# An antibody Fv at the loops and strands of DnaJ

The surface this antibody covers on the bacterial chaperone protein DnaJ is made of several loops and the short strands beside them. It mixes hydrophobic side chains with charged ones and exposed backbone.

Target sequence: MYITFNINPDPNFERAGDDLKTKVTIDLYTAVLGGEVTVNTLDGSVNLKVKPGTQNGTTVRLKGKGFPVYKKDGHFGDLFATYDVKLPTDLTDKQKELFEQLKNS

Starting Fv: VH: QVQLKQSDAELVKPGASVKISCKASGYTNEMYFFHWVKQKPEQGLDWIGYIFLENGMTKYNEKFKDKVTLTADKSSSTASMHLNSLTSEDSAVYFCKRKRSADQYWGQGTTLTVSS VL: DILMTQSHKFMSTSVGDRVSITCKASQDELISLAWYQQKPGRSPKVLIYSIKKRHTGVPDRFTGSGSGTDFTLTISNVQSEDLTDYFCQQSGDYTLTFGVGTKLELK

Co-folded model of the target and the binder:
Amino acid sequence: MYITFNINPDPNFERAGDDLKTKVTIDLYTAVLGGEVTVNTLDGSVNLKVKPGTQNGTTVRLKGKGFPVYKKDGHFGDLFATYDVKLPTDLTDKQKELFEQLKNS
Amino acid sequence: QVQLKQSDAELVKPGASVKISCKASGYTNEMYFFHWVKQKPEQGLDWIGYIFLENGMTKYNEKFKDKVTLTADKSSSTASMHLNSLTSEDSAVYFCKRKRSADQYWGQGTTLTVSS
Amino acid sequence: DILMTQSHKFMSTSVGDRVSITCKASQDELISLAWYQQKPGRSPKVLIYSIKKRHTGVPDRFTGSGSGTDFTLTISNVQSEDLTDYFCQQSGDYTLTFGVGTKLELK
């Protein structure tokens, strides 16, 4: 018999009063070209459109997806999702060449 | 891994009350909801309501608001559902459910039989 | 309230076939949609979450798709253990709404 660790499968939320904060990783290509990202909420997830040219540290407000407010029947604060843009690493030779072309364009 | 363990099956008489419990174990925090769901034989799933463990906030499906009272004990990570004034229409399997973002955890179900 | 409709309560198929089970939302509000499998006497088991993301350990023959109000669970290469009940669930407002379910039966 051996000890198995249970893993918390969900991202951490930081509480700010009635609001929640979360960090959402998006890849460089989604940030530059636009696309979609799934943002976890306390009881599920939502899909967000990412505008082309989204900067690192951009915060999106998800109304009503925050912390439940006691004694306000069904009232929730907001969830503030801050994007953490992940730059690619371990590029292939082809990818490196393409980035060089972009740099010189 | 989160696990949800529900109390044993109940056989009760009409007019009685019953409490069904659901204990979460494994790594958890207090910022999650216990949902309760009713399933009658050969029928779909009926959402009853939720309780938020951290502060005890509840919301009930209007269909169940006069039948059900939800409570939770934060220190033991245990949610309880109290059903009152039981009738044969309350005979069903009752599930507790915890959703943490992408993963969802269901209890094993508690069968309630209301019989004279 | 968002109503989730599964138009076919029963569907017949054969082992090895491809089958698609549909679910329609009454409104095009933001949907956190999941698909569940439930065998008799068992708790529901999540197959798909966030419309198309396969839950850990779920075989790749299960695929979720859809957008707007129309959602589909596709089972390719149906296995005998797949002949059971499937339902959708939405949870966009911290409440749960379930489709009535589709029972997949042997033809």

All structures and changes in binding described here are predicted, and none has been measured. Antibody residues carry the prefix HC (heavy chain) or LC (light chain) and are numbered sequentially along each chain. Residues without a prefix belong to the target. Each round modifies the best design so far, which is initially the starting Fv.

## The heavy chain loops and their neighbours

In this model, the first round, HC M31E/F33K/S101R with LC D93Y, appears to leave the antibody far worse at binding DnaJ. Beforehand, HC Met31 rests on Phe67, while HC Phe33 lies against Leu42, Asp43, Pro68 and Phe76. HC Ser101 touches Asn40 and hydrogen-bonds to the Thr41 backbone, and LC Asp93 only grazes Lys65. The variant has no reliable pose and is dropped. Placing charges against a largely hydrophobic patch is a plausible cause, though no replacement is tested alone.

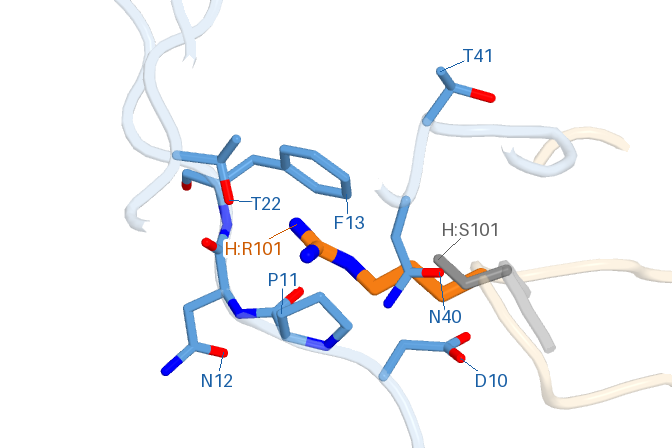
HC S101R overlaid on the earlier pose near Asp10, Asn40 and Thr41, with the old side chain gray, the new one orange and target residues blue. Here and below, any dashes link polar atoms that lie close in one sampled model; some don't hold up in repeat predictions, and the text doesn't count them.

Should HC E54R/N55D/S101T/D103E be made, recognition of the target is predicted to deteriorate. In CDR-H2, HC Glu54 leans on Phe67, and HC Asn55 bonds to the Pro68 backbone and touches Tyr70. HC Asp103, in CDR-H3, has no lasting partner. The replacements alter the charges of the first loop and add bulk to the second, but the new complex is too uncertain to show which matters. The starting design stays.

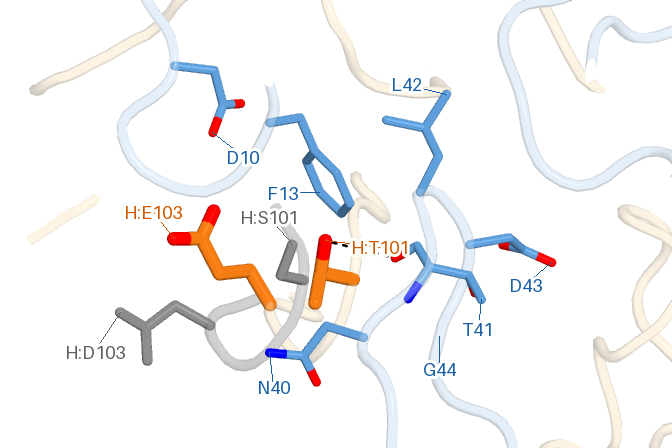
HC S101T/D103E with Asp10, Phe13 and the stretch from Asn40 to Gly44.

HC N55D alone leaves the Fv about as good a binder in the prediction. Aspartate lacks the amide group that can donate a hydrogen bond to the Pro68 backbone, and it pairs with Arg15 instead. The pose shifts: HC Lys99 gains a salt bridge to Asp43, while HC Phe33 slips off Asp43, Pro68 and Phe76. New polar contacts seem to offset lost packing, and the replacement is not kept.

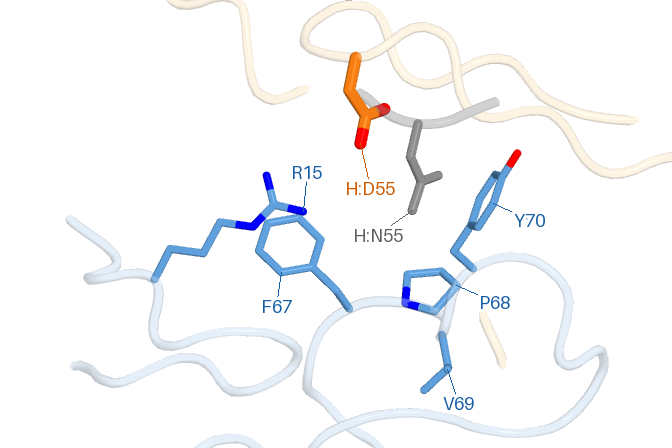
HC N55D with Arg15, Phe67, Pro68 and Tyr70.

After HC M31A/Y50I/N55D with LC S32E, the antibody is expected to hold the target more loosely than the best design so far. Alanine shortens the side chain that reaches Phe67, and isoleucine replaces a ring that just brushes Phe76. Glutamate brings a negative charge to the spot where LC Ser32 bonds to the Ser45 backbone. No dependable pose emerges, and the set is discarded. Since HC N55D is neutral alone, suspicion falls on the other replacements or their combination.

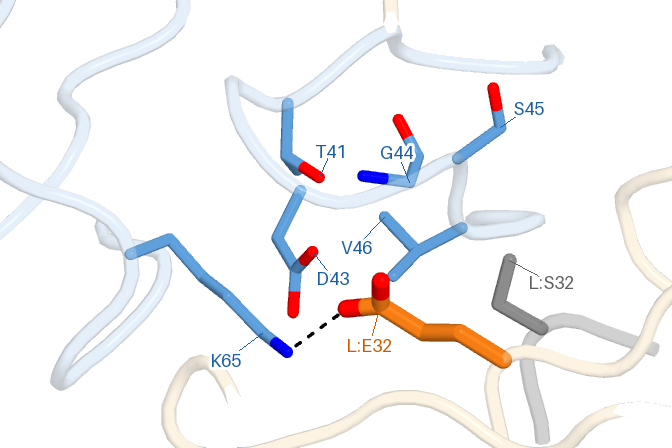
LC S32E with Asp43, Gly44, Ser45 and Lys65.

## CDR-H3 and CDR-L3 around Asp10 and Asp43

The computed effect of HC M57Y/R100A with LC S32Q/Y94R on binding is neutral. LC Tyr94 packs against Leu42, Asp43, Lys65 and Phe76; arginine gives up Leu42 but forms a salt bridge with Asp43. HC Ala100 cannot maintain the old salt bridge to Asp10, which HC Arg98 takes over. HC Tyr57 keeps methionine's contact with Pro68 and trades Phe76 for a bond to the Gly74 backbone, while LC Gln32 still bonds to Ser45. These exchanges appear to cancel, and none is carried forward.

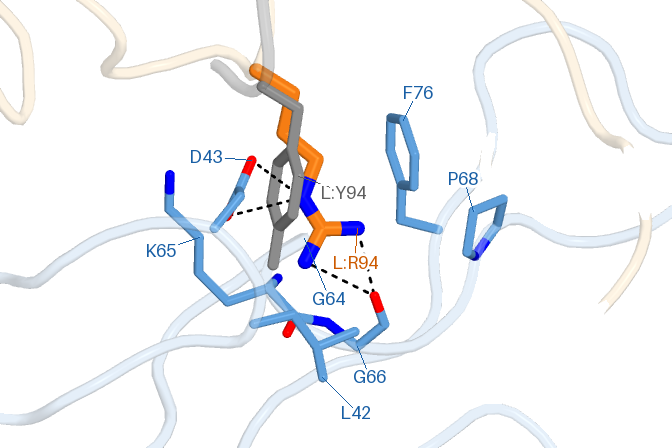
LC Y94R with Leu42, Asp43, Lys65 and Phe76.

HC R100Q/S101G appears, in the model, to make the antibody no better or worse at binding. HC Gln100 lies on Pro9 instead of pairing with Asp10, and HC Gly101 loses serine's contacts with Asn40 and Thr41. The design is unchanged, but the round suggests that neither original side chain is essential in this background.

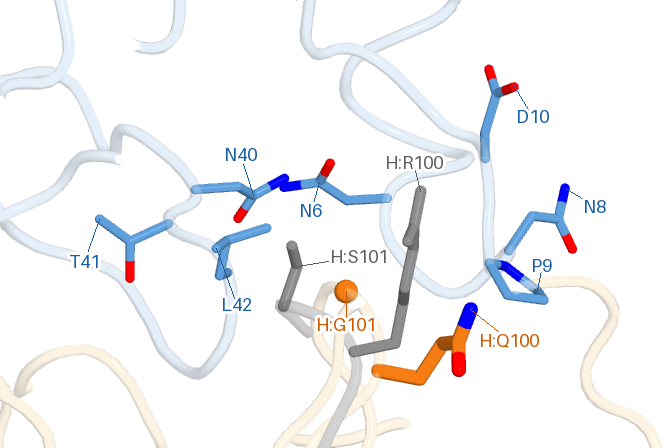
HC R100Q/S101G with Pro9, Asp10, Asn40 and Thr41.

If HC Y27G/H35F/N55D and LC Y94N are introduced, predicted recognition deteriorates sharply. HC Tyr27 hardly reaches Asn6, but HC His35 hydrogen-bonds to Asp43, which phenylalanine cannot do. LC Asn94 is also much smaller than the tyrosine spanning Leu42 and Phe76. The surroundings of Asp43 may suffer on both counts, although there is no trustworthy pose to confirm it. The variant is set aside.

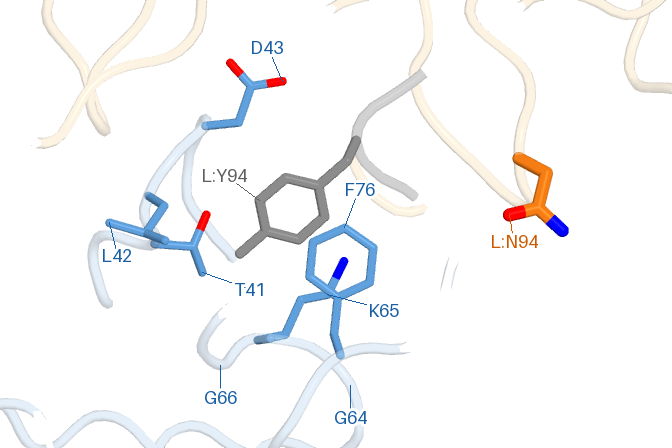
LC Y94N overlaid on the earlier pose beside Leu42, Asp43, Lys65 and Phe76.

HC F33E/S101N/D103G with LC Y94P yields a much weaker predicted binder, which is also dropped. The model cannot place it with confidence, so any explanation rests on the old contacts. HC Glu33 would put a negative charge close to Asp43 and its hydrophobic neighbours. LC Pro94 removes another aromatic ring and constrains the backbone, and the CDR-H3 replacements may alter that loop's shape.

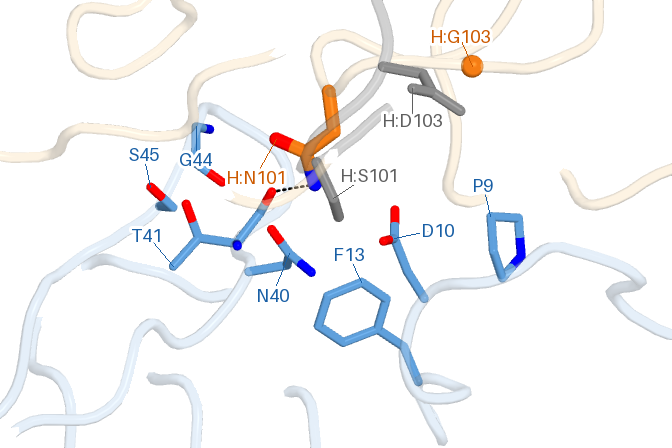
HC S101N/D103G with Asp10, Phe13, Asn40 and Thr41.

With HC R100Y/D103F, the modelled grip is about as tight as that of the best design so far. HC Tyr100 exchanges the Asp10 salt bridge for packing on Asp10, Pro11, Phe13 and Leu42, plus a bond to the Pro11 backbone. HC Phe103 reaches Asn8 and Pro11. Meanwhile, HC Phe33 loses Phe76 and HC His35 loses its bond to Asp43. Added contact at one edge may be paid for elsewhere, and the pair is not adopted.

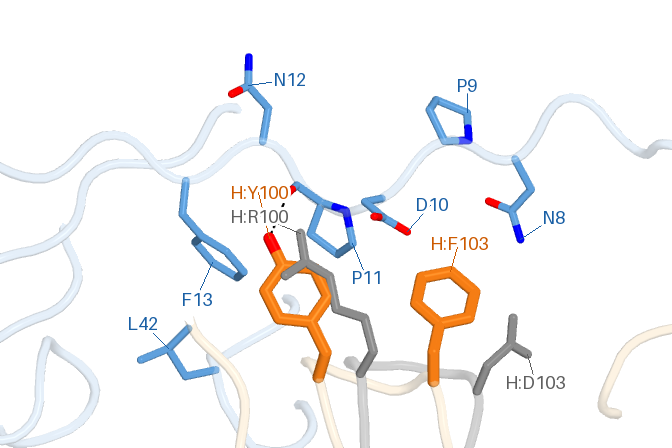
HC R100Y/D103F with Asn8, Asp10, Pro11, Phe13 and Leu42.

The effect of LC Y94R alone is predicted to be neutral, so tyrosine stays. Arginine again pairs with Asp43 and touches Phe76, and it bonds to the Gly64 backbone. However, it sits near the like charge of Lys65, and hydrogen bonds from HC His35, LC Ser32 and LC Gly92 disappear. A salt bridge has to be weighed against the whole neighbourhood.

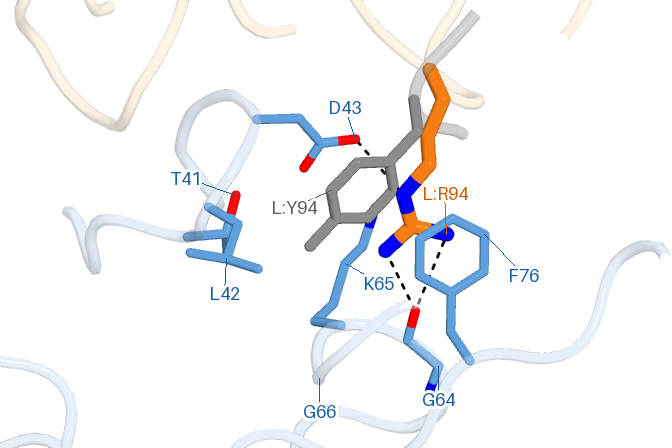
LC Y94R with Asp43, Gly64, Lys65 and Phe76.

## CDR-H1 and the light chain on either side of Leu42

According to the model, HC M31W with LC S91N leaves the antibody better at binding DnaJ. Where methionine touches only Phe67, HC Trp31 also reaches Pro9, Asp10, Arg15, Leu20 and Leu42, and nearby HC Asn29 engages Pro9. The broad indole ring plausibly fills a space that methionine leaves open. LC Asn91 turns a glancing contact into a hydrogen bond with the Asp43 backbone. Either replacement may contribute, and both enter the best design so far.

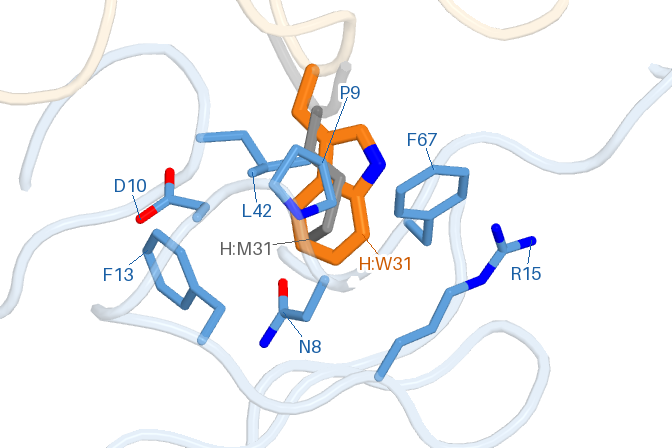
HC M31W with Pro9, Asp10, Arg15, Leu42 and Phe67.

Should HC S101G and LC I31T/S32Q/Y94R be added, recognition is expected to improve. HC Gly101 forms a backbone-to-backbone bond with Leu42 in place of serine's contacts, and HC Arg100 settles against Phe13 and Leu42. LC Thr31 bonds to the Ser45 backbone, where isoleucine has no steady partner. LC Gln32 packs on Gly44, and LC Arg94 pairs with Asp43, still close to Lys65.

The whole set is kept. Apart from LC I31T, these replacements have all appeared in neutral rounds, so the gain could come from the threonine, the combination or the changed background.

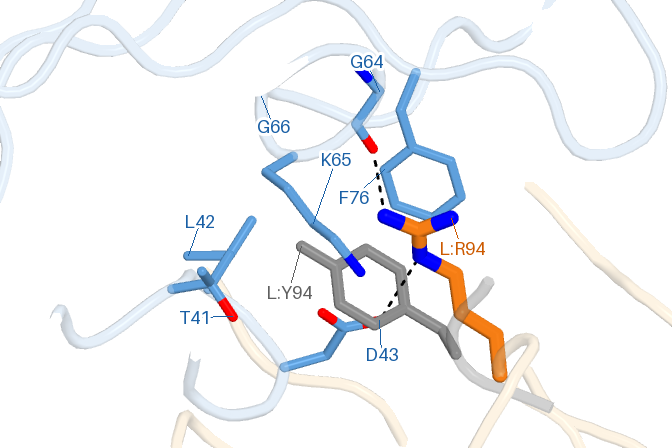
LC Y94R with Leu42, Asp43, Gly64, Lys65 and Phe76.

HC W31L/F52L/G101S with LC N91Q makes the Fv a far weaker binder by prediction. Leucine is hydrophobic, but it offers less surface than HC Trp31 or than HC Phe52, which covers Leu42, Phe67 and Pro68. The other replacements may disturb the backbone bonds to Leu42 and Asp43. With no convincing pose, the loss cannot be apportioned, and the variant is abandoned.

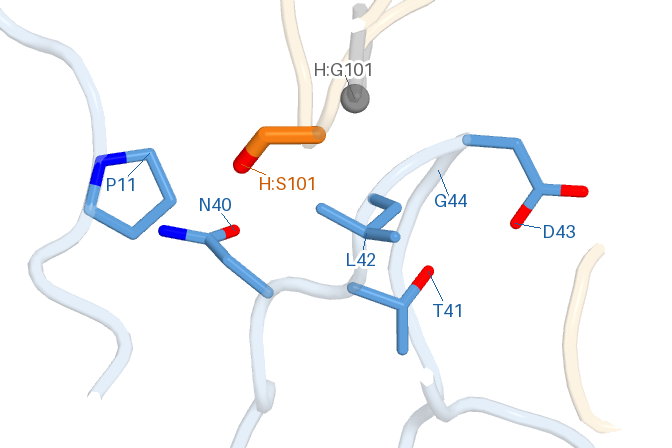
HC G101S with Asn40, Thr41, Leu42 and Gly44.

After HC N29S/W31R/F33Y/F34M, the antibody is modelled as holding on far more loosely than the best design so far. HC Arg31 touches Phe67 and bonds to the Phe13 backbone, but loses the rest of tryptophan's packing. HC Tyr33 retains Leu42 and Asp43 while losing Pro68 and Phe76. HC Ser29 drops the bond to Asp10, and HC position 34 makes no steady contact in either form. Reduced hydrophobic coverage is a likely explanation, and the set is rejected.

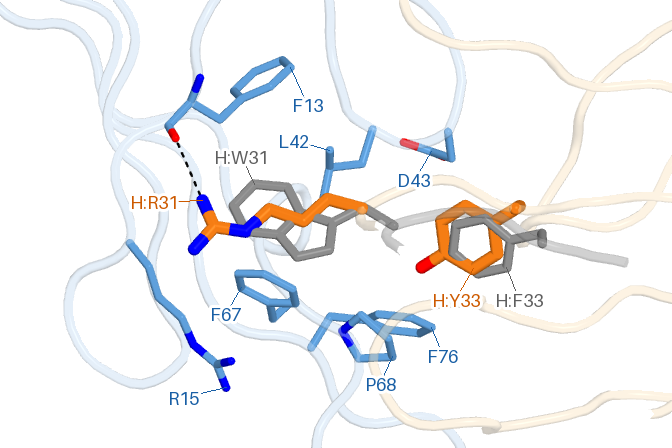
HC W31R/F33Y with Phe13, Leu42, Phe67, Pro68 and Phe76.

## CDR-H3 between Phe13 and Gly44

The predicted effect of HC K99T on binding is positive, and it is carried forward. Lysine packs on Asp43 and bonds to its backbone, whereas threonine only skims Leu42, Asp43 and Gly44. HC Gly101 loses its bond to Leu42, while HC Asn29 and HC Trp31 regain Pro9. The local contacts do not explain the gain; perhaps the shorter side chain lets CDR-H1 seat more fully.

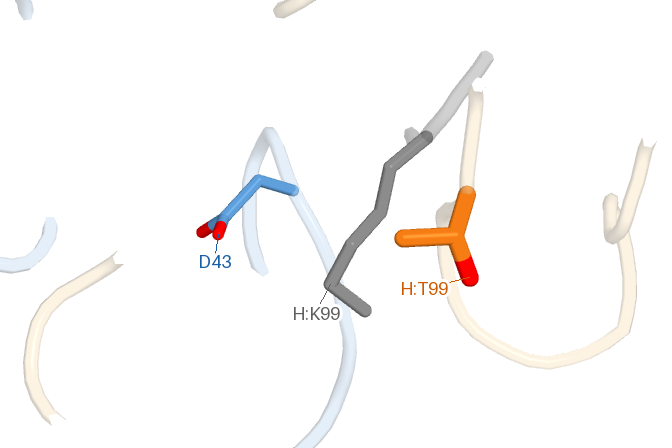
HC K99T beside Asp43, with the old binder overlaid on the new pose.

In this model, HC Y50L/R100Y appears to leave the antibody worse at binding, and it is not kept. HC Leu50 loses a marginal contact with Phe76. HC Tyr100 bonds to Asp10 and Asn12 and touches Phe13, but forfeits arginine's salt bridge and its hold on Leu42. LC Asn91 also loses a bond to Asp43. Earlier variants tolerate losing HC Arg100, so either it matters more now that it reaches Leu42, or HC Y50L is costly.

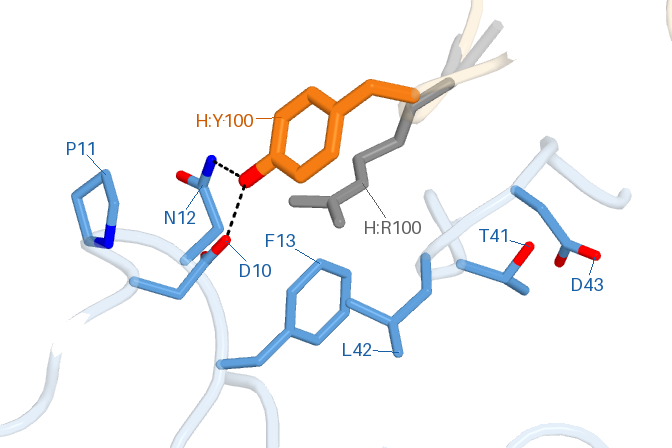
HC R100Y with Asp10, Asn12, Phe13 and Leu42.

## The interface as a whole

The best design overall carries HC M31W/K99T/S101G and LC I31T/S32Q/S91N/Y94R. It is predicted to bind far better than the starting Fv, and its modelled interface is moderately confident.

Final Fv: VH: QVQLKQSDAELVKPGASVKISCKASGYTNEWYFFHWVKQKPEQGLDWIGYIFLENGMTKYNEKFKDKVTLTADKSSSTASMHLNSLTSEDSAVYFCKRTRGADQYWGQGTTLTVSS VL: DILMTQSHKFMSTSVGDRVSITCKASQDELTQLAWYQQKPGRSPKVLIYSIKKRHTGVPDRFTGSGSGTDFTLTISNVQSEDLTDYFCQQNGDRTLTFGVGTKLELK

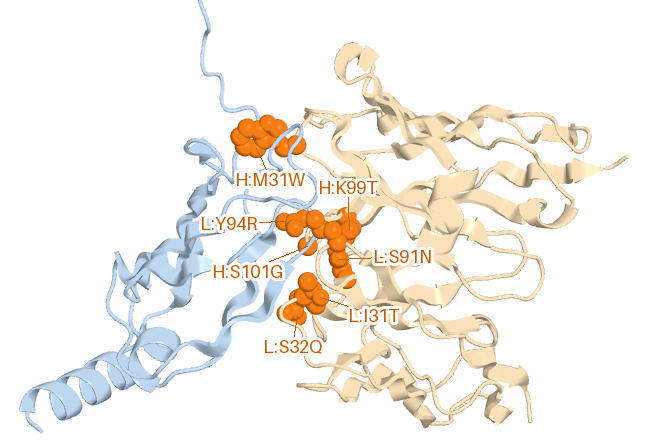
The final complex, with DnaJ pale blue, the Fv pale orange and side chains that differ from the start shown as orange spheres.

The predictions favor aromatic coverage of the hydrophobic surface around Leu42, Phe67, Pro68 and Phe76. HC Phe33 and HC Phe52 supply it, and HC Trp31 extends it toward Pro9, Phe13 and Leu20. In CDR-H3, they favor a compact threonine at HC 99, with HC Arg100 facing Asp10 and HC Gly101 lying against the target backbone. The light chain suits polar side chains along Asp43 to Val46, such as LC Asn91 and LC Gln32, while LC 94 accepts a large tyrosine or arginine that reaches Phe76.

Avoid charged or smaller side chains at the aromatic heavy chain positions, and short ones at LC 94, bearing in mind that this evidence comes from combined replacements. Above all, the predictions favor judging the whole interface: a new salt bridge can leave computed binding unchanged, and giving up a direct contact can improve it.